The target is FlgB from Acidobacteriota, a rod protein of the flagellar basal body. The site is a mostly helical surface with an adjoining loop, and the binder is a 112-residue nanobody.

Target sequence: MFERTGLELGGFLTHLVRRQEVIASNIANADTPGYRARDISAPASFAEVLTSSFGNPVEAPDLAQRNDGNNVSIDREARLLAENTLRFNLVTQMLRGELKGLRSAIAEGKNA

Starting nanobody: EVQLVESGGGLVQAGGSLRLSCVASGILFDLFFMAWYRQPPGNERDWVATILLDLELYADSVKGRFTVSRDNAKNTLYLQMNSLEPEDTATYYCWDIINKIWGQGTLVTVSS

In silico complex, binder last:
């Protein structure tokens, strides 16, 4: 049975907000010479979101770079932003106890 | 790119148990938002179970018999199936809710 506290769900939302800020910074610097895209890894476990040692942003590996050293791909960042937003919406619905939103995610799987 | 590969299917007698695995590869590094579906022979794909962080949701037909879980260290989603019935015969698929990706499926046949 589900036994997570609202504190752990709130911690996961904080992680998602921090990650969204990093993605937004990457997008804002898509034309900044020498800029390197960063990301924040998912926590190793759900409980880890409450620890202060949860990873800092690090340079994203294996991205193609332009002659000025910038490796931001807007298409990649837009995809990551959309994925992060979907995670945020799902966790928010869990905090609010909303079953209808969760049922929509289930129905989407059938139609895919 | 992300790939999901199911395994653990096979032939089992009614009342028996199987554990299915779904291994994620590529750039997918978390399994917090995942589901299992199944497609009985000649029928439409049906929802089986969903895991969102620690929240587990089950179709009525499998409640109490099936358990979904994950091991993030192994990038593996599991479906433990107990007290299997002939009606559980189907190809089982894992589904990534965020990336909208299906696995290839693994066949489970339950004989009477």
């Amino acid at each position: 049975m589900f036994e997570r506290t609202g504190l752990e769900l709130g911690g996961f939302l904080t992680h998602l907000v921090r990650r969204q800020e990093v993605i937004a910074s990457n997008i804002a610097n898509a034309d900044t010479p020498g800029y390197r895209a960063r990301d924040i890894s998912a926590p190793a476990s759900f409980a880890e979101v409450l620890t202060s040692s949860f990873g800092n942003p690090v340079e994203a590996p294996d991205l193609a770079q332009r002659n000025d050293g910038n490796n931001v791909s807007i298409d990649r960042e837009a995809r990551l932003l959309a994925e992060n937003t979907l995670r945020f919406n799902l966790v928010t619905q869990m905090l609010r106890g909303e079953l209808k939103g969760l049922r929509s995610a289930i129905a989407e799987g059938k139609n895919a | 790119e992300v790939q999901l590969v199911e395994s653990g299917g096979g032939l089992v007698q009614a009342g028996g148990s199987l554990r299915l695995s779904c291994v994620a590869s590529g750039i997918l590094f978390d399994l917090f938002f995942m589901a299992w579906y199944r497609q009985p022979p000649g029928n439409e794909r049906d929802w089986v179970a969903t895991i969102l962080l620690d929240l587990e949701l089950y179709a009525d037909s499998v409640k109490g018999r099936f358990t979904v879980s994950r091991d993030n260290a192994k990038n593996t989603l599991y479906l433990q199936m107990n007290s299997l019935e002939p009606e559980d015969t189907a190809t089982y698929y894992c589904w990534d809710i965020i990336n909208k990706i299906w696995g290839q499926g693994t066949l489970v046949t339950v004989s009477s």

All structures here are computer models, and every binding outcome is predicted from them rather than measured. Residues are numbered sequentially along each chain, not by an antibody scheme. Each variant makes swaps in the nanobody and is compared with the parent sequence, the best design up to that point.

## Variant 1

L52Y + W95Q + I98E changes three hydrophobic residues. In CDR2, L52 packs against target M94 and L102; in CDR3, W95 lies on target G109 and A112, and I98 on target E83, L86 and R87.

Predicted affinity is lower, and the parent stays. The model cannot place this variant reliably. One possible cost is putting glutamate beside the target's acidic E83 and nonpolar L86.

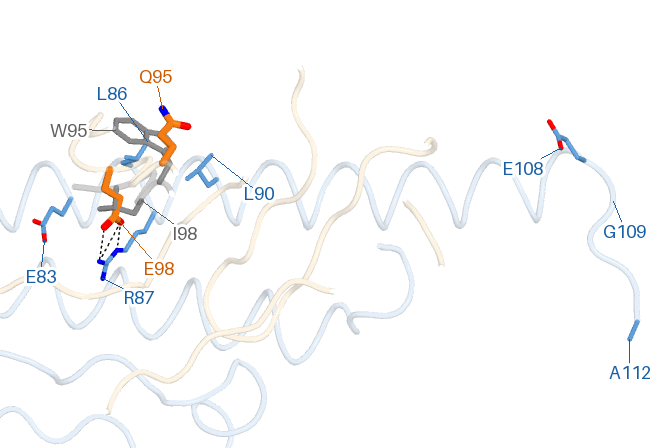
I98E and W95Q near target E83, L86, R87, G109 and A112, with old side chains gray, new ones orange and target residues blue. Dashes in these pictures mark polar contacts in a single prediction; the text counts only contacts that most of the models share.

## Variant 2

In F32Y + N99R + K100R, the CDR1 residue being replaced, F32, contacts target F12, P43, S45 and F46. In CDR3, N99 grazes target E83 and K100 forms a salt bridge with target E108.

The variant ranks higher and becomes the parent sequence. Y32 keeps a ring against target F12 and adds hydrogen bonds to the backbone of target P43 and F46, a plausible source of the gain. The arginines explain little: R99 sits near the like-charged target R87, and R100 has no stable partner.

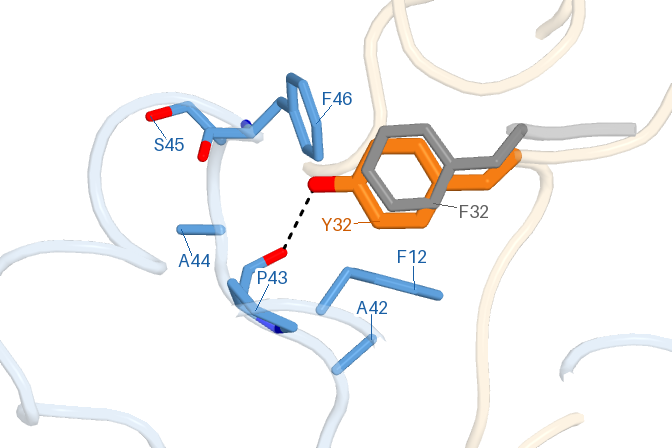
F32Y beside target F12 and the loop from A42 to F46.

## Variant 3

F29N + D54S + L57Y alters CDR1 and CDR2. F29 touches target H15, L16, R19, S41, A42 and R87. D54 rests on target F46 near the acidic E8, and L57 only brushes target R103.

Predicted affinity is higher, so all three swaps carry forward. S54 hydrogen-bonds to target E8, Y57 packs against target L102, and N29 touches only target A44. Y32 loses its bond to target F46, while framework Y37 gains one to the backbone of target A105. Relieved charge repulsion and new CDR2 packing may outweigh the lost contacts.

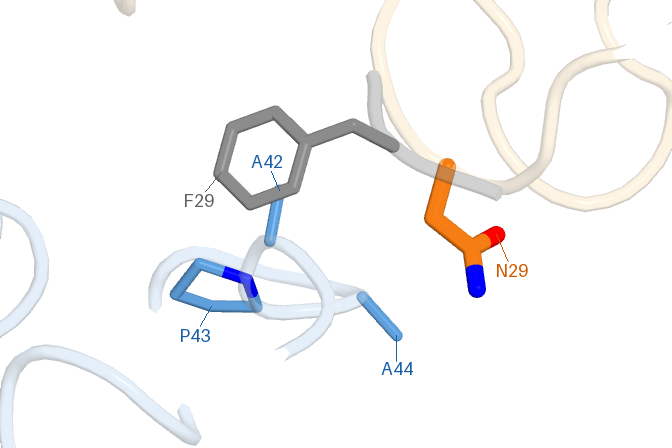
F29N near target A42, P43 and A44, with the old binder overlaid on the new pose.

## Variant 4

The swaps are Y32L + R100Y. Y32 packs against target F12, A42 and F46 and bonds to the P43 backbone, while R100, in the current parent's model, forms a salt bridge with target E108.

This variant ranks far lower and is dropped. No dependable pose emerges. Leucine lacks the ring and hydroxyl, and tyrosine lacks the charge, so either swap could be responsible.

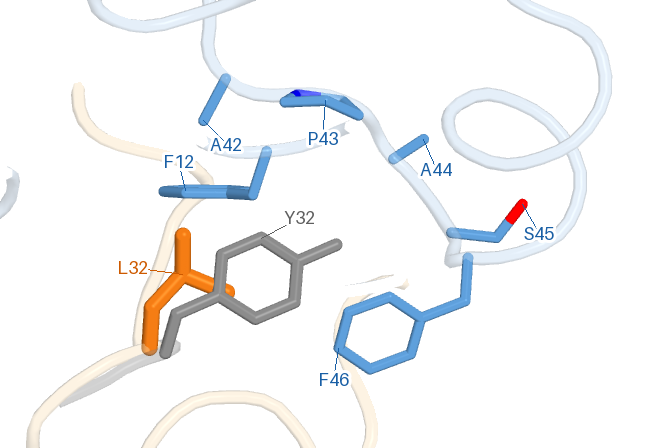
Y32L near target F12, P43 and F46, overlaid on the parent's pose.

## Variant 5

L55K + Y57N + I98L replaces L55, which touches target T5 and M94; Y57, which lies against target L102; and I98, which sits on target E83, L86 and R87.

Predicted affinity is much lower, leaving the parent in place. The binding position is uncertain, but two polar side chains probably suit the methionine and leucine of this target patch poorly.

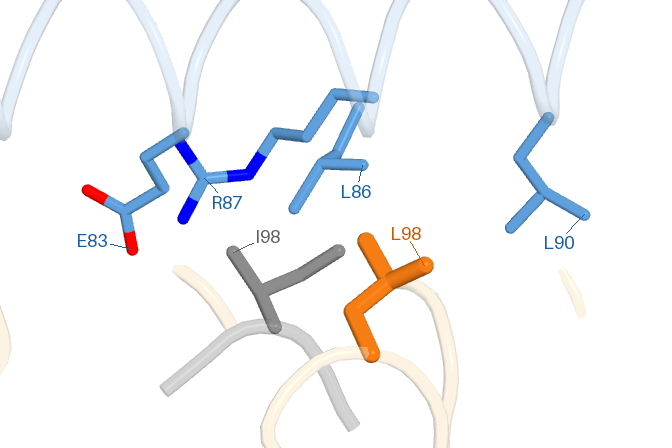
I98L beside target E83, L86, R87 and L90.

## Variant 6

Y32K + L53F + L55I changes the tyrosine at the target loop and two CDR2 leucines. L53 nestles among target L9, F12, F46, V91 and M94, and L55 meets target T5 and M94.

The result ranks far below the parent and is set aside. K32 retains only target F12, I55 only target M94, and F53 trades target F46 for E8. S54 also loses its contacts. The likely problem is a weakened hold around target F46, which all of these positions except 55 had touched.

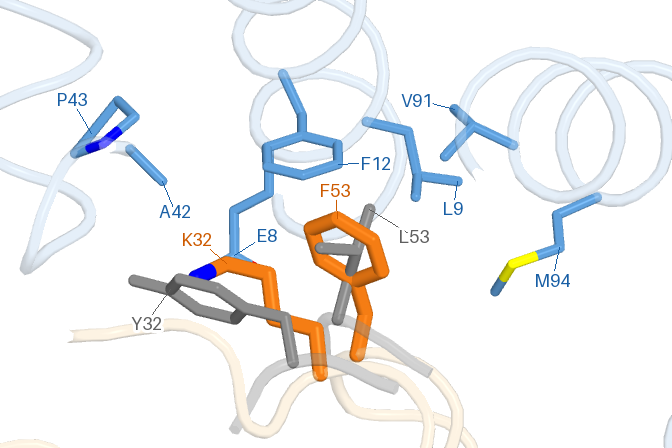
L53F and Y32K among target E8, L9, F12, P43, V91 and M94.

## Variant 7

L52I + W95R involves two lightly engaged residues. L52 now touches just target M94, and W95 makes only glancing contact with target G109.

Predicted affinity is higher, and this becomes the parent sequence. I52 keeps target M94, and R95 packs against target G109. Y57 also reaches target M94, and R100 adds packing against target E108. A snugger fit among neighbors may explain the gain, though neither swap is tested alone.

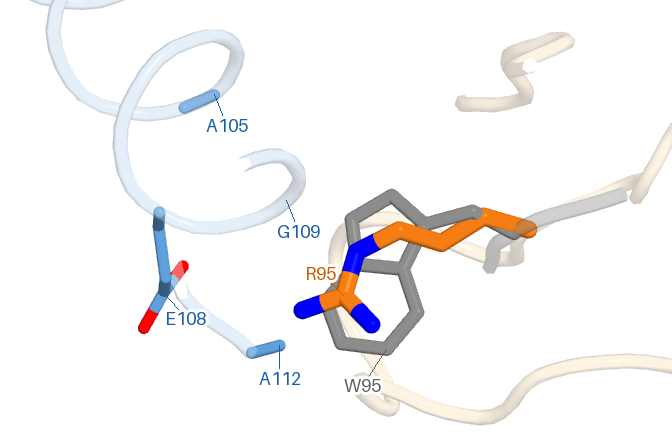
W95R near target A105, E108, G109 and A112.

## Variant 8

With F33S + I52W + R99L, CDR1 gives up F33, which contacts target F12, R87, L90 and V91. I52 lies on target M94, and R99 is close to target R87.

The variant ranks far lower and is not kept. Its placement is unreliable. Serine would leave a gap on a largely hydrophobic surface, and tryptophan may crowd target M94, outweighing any relief of repulsion at position 99.

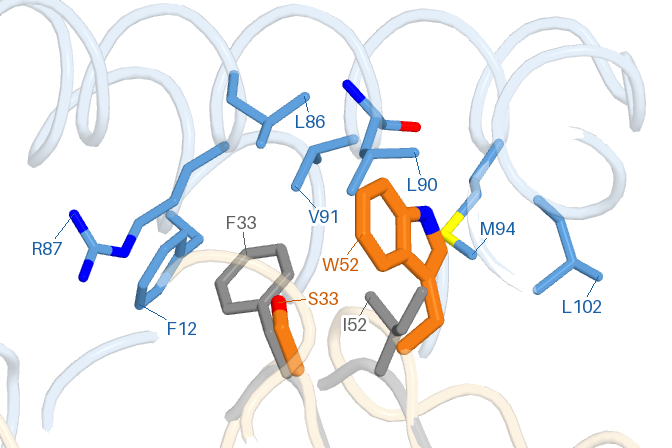
I52W and F33S near target F12, L90, V91 and M94, overlaid on the parent's pose.

## Variant 9

L55D + I98P replaces the leucine against target T5 and M94 and the isoleucine against target E83, L86 and R87.

The parent stays, as predicted affinity is far lower. The model settles on no trustworthy arrangement. Aspartate is a poor partner for methionine, and proline may distort CDR3.

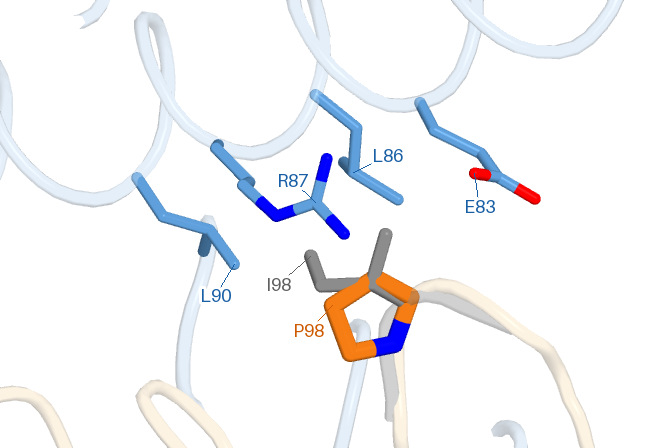
I98P near target E83, L86 and R87, overlaid on the parent's pose.

## Variant 10

Y32F + L53V + R100Y acts on all three CDRs. Y32 bonds to the backbone of target P43, L53 packs among target L9, F12, F46 and V91, and R100 pairs with target E108.

It ranks much lower and is discarded, with no convincing pose. The starting design docks with F32, so the missing hydroxyl seems an incomplete explanation. The shorter valine and the lost charge may matter too.

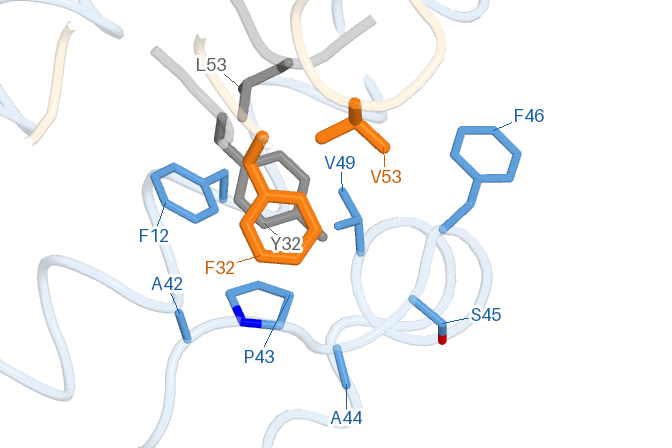
Y32F and L53V near target F12, P43 and F46.

## Variant 11

Y32N + L53N + R100E puts asparagines in place of two residues that flank target F12 and F46, and reverses the charge facing target E108.

Predicted affinity is far lower, and the parent is retained. The nanobody docks differently: both asparagines touch target F46, N53 hydrogen-bonds to target T5 and E8, and E100 forms salt bridges with target R19 and R87. These polar contacts apparently cannot replace the original packing.

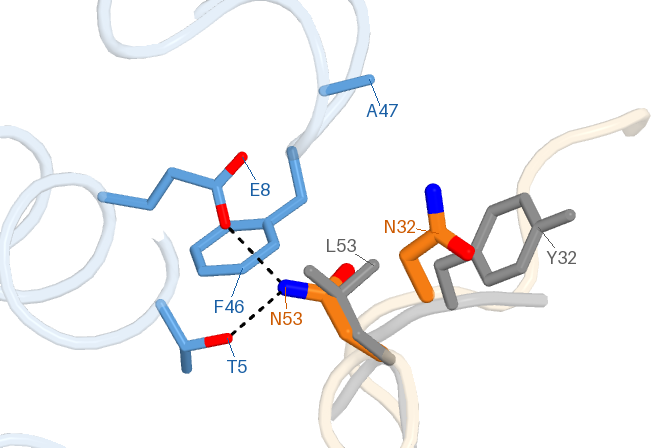
L53N and Y32N near target T5, E8 and F46, with the old binder overlaid on the new pose.

## Variant 12

D30S + S54R + I98T replaces D30, salt-bridged to target R87; S54, bonded to target E8 and resting on F46; and I98, against target E83, L86 and R87.

The ranking is essentially unchanged, so the parent stays. S30 has no lasting contact, but R54 forms a salt bridge with target E8, and R99 gains one with target E83. T98 still packs against target L86 and R87 and hydrogen-bonds to the latter. Gains and losses may simply cancel.

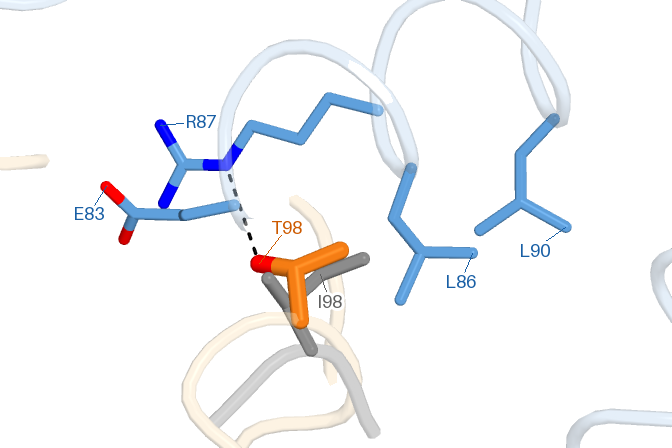
I98T beside target E83, L86, R87 and L90.

## Variant 13

Y32S + R99Q + R100G shortens three side chains. Y32 spans target F12 and the loop, R99 lies near target R87, and R100 pairs with target E108.

This one ranks far lower and goes no further. Q99 packs against target E83, but S32 scarcely reaches target F12 and G100 makes no steady contact. L53 also slips off target F46. Losing contacts at both ends of the site probably outweighs removing a repulsion.

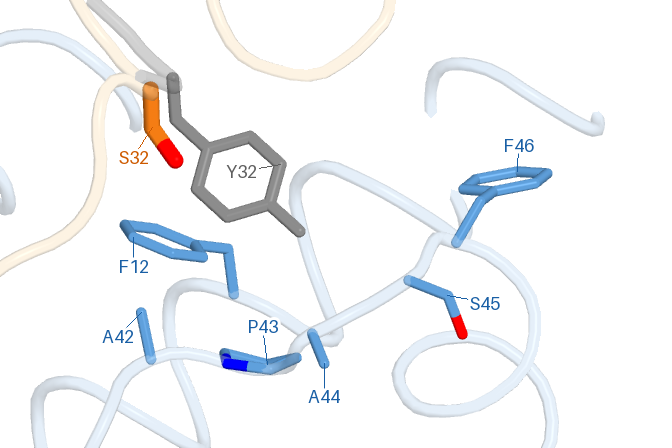
Y32S beside target F12 and the loop from A42 to F46.

## Variant 14

In L53I + L55P + R100I, the outgoing L53 sits among target L9, F12, F46 and V91. L55 touches target T5 and M94, and R100 engages target E108.

Predicted affinity is much lower, so the parent holds. The complex is too uncertain to read contacts from. Earlier branching at 53 and a proline at 55 could reshape CDR2, and isoleucine cannot form a salt bridge.

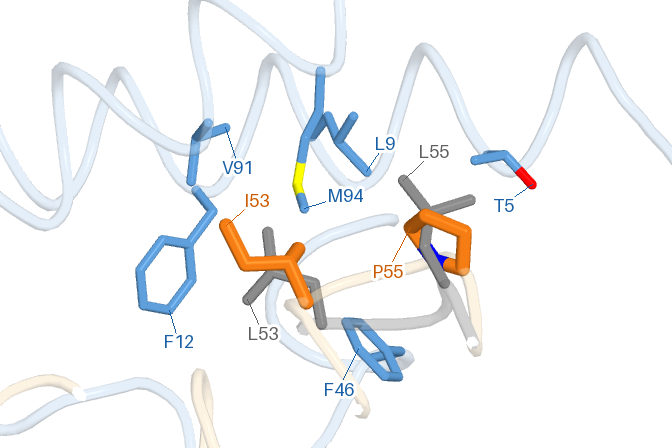
L53I and L55P near target T5, L9, F12, F46 and M94, overlaid on the parent's pose.

## Variant 15

Y32H + I98Y exchanges the tyrosine against target F12, A42, P43 and F46, and the isoleucine against target E83, L86 and R87.

The pair ranks far lower and is left behind, without a credible pose. Histidine may be too short to reach the loop backbone, and tyrosine may be too bulky at 98.

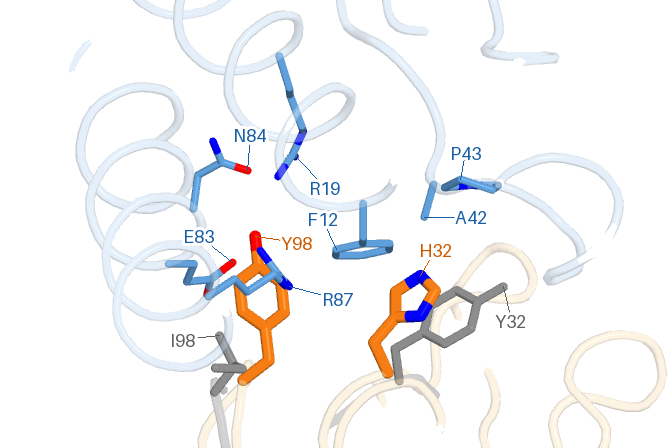
I98Y and Y32H near target F12, P43, E83 and R87, overlaid on the parent's pose.

## Variant 16

S54F + R100M removes the serine bonded to target E8 and the arginine paired with target E108.

Predicted affinity is far lower, and the parent stands. F54 packs against target E8 and F46 without a hydrogen bond, and M100 finds no stable partner. Framework bonds from Y37 to target A105 and N72 to target A44 also disappear. Since the large R54 is tolerated in variant 12, lost polar pairing seems a likelier cause than bulk alone.

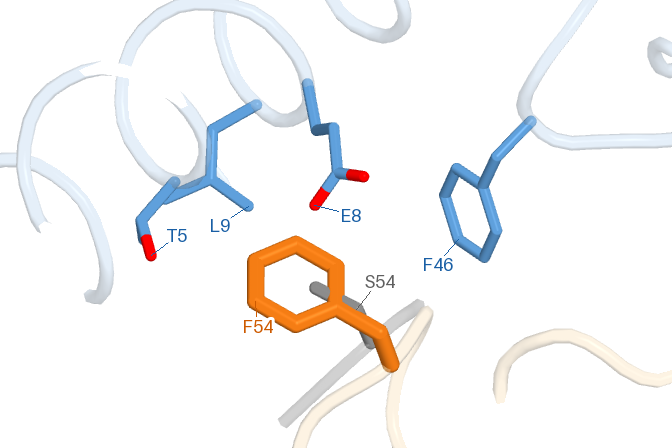
S54F among target T5, E8, L9 and F46.

## The final design and what the target wants

The best design is variant 7, which carries F29N + F32Y + L52I + D54S + L57Y + W95R + N99R + K100R. Its modeled interface is confident, and its predicted affinity is far higher than the starting nanobody's.

Final sequence: EVQLVESGGGLVQAGGSLRLSCVASGILNDLYFMAWYRQPPGNERDWVATIILSLEYYADSVKGRFTVSRDNAKNTLYLQMNSLEPEDTATYYCRDIIRRIWGQGTLVTVSS

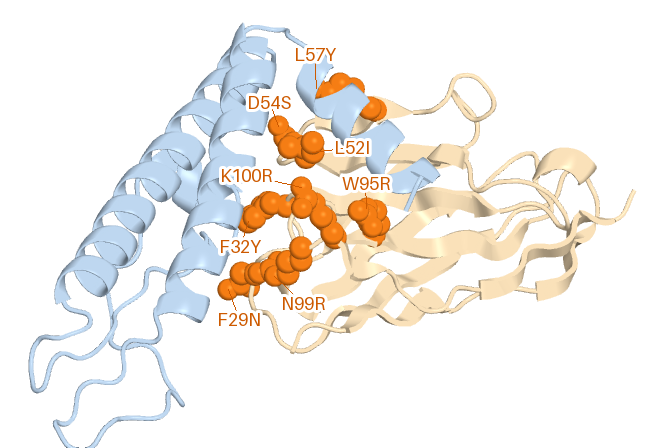
The final complex, with the target pale blue, the binder pale orange and side chains that differ from the start as orange spheres.

The predictions favor a hydrophobic center: binder F33 and L53 against target F12 and V91, with I52, L55 and Y57 around target M94. At binder position 32 they favor tyrosine, which combines packing with a bond to the target loop. Position 98 appears to suit a compact branched residue, isoleucine or perhaps threonine.

At the edges, the models favor a hydrogen-bond donor at binder position 54 for target E8 and a positive charge at 100 for target E108. Binder R95 and framework Y37, R45, W47 and W102 hold the target's C-terminal stretch.

Because swaps always come in groups, these preferences are inferences. The predictions argue against shrinking the aromatics at 32 and 33, putting charge or proline at 55, or removing the positive charge at 100. Even conservative replacements of L53 and L55 appear only in variants that rank far lower.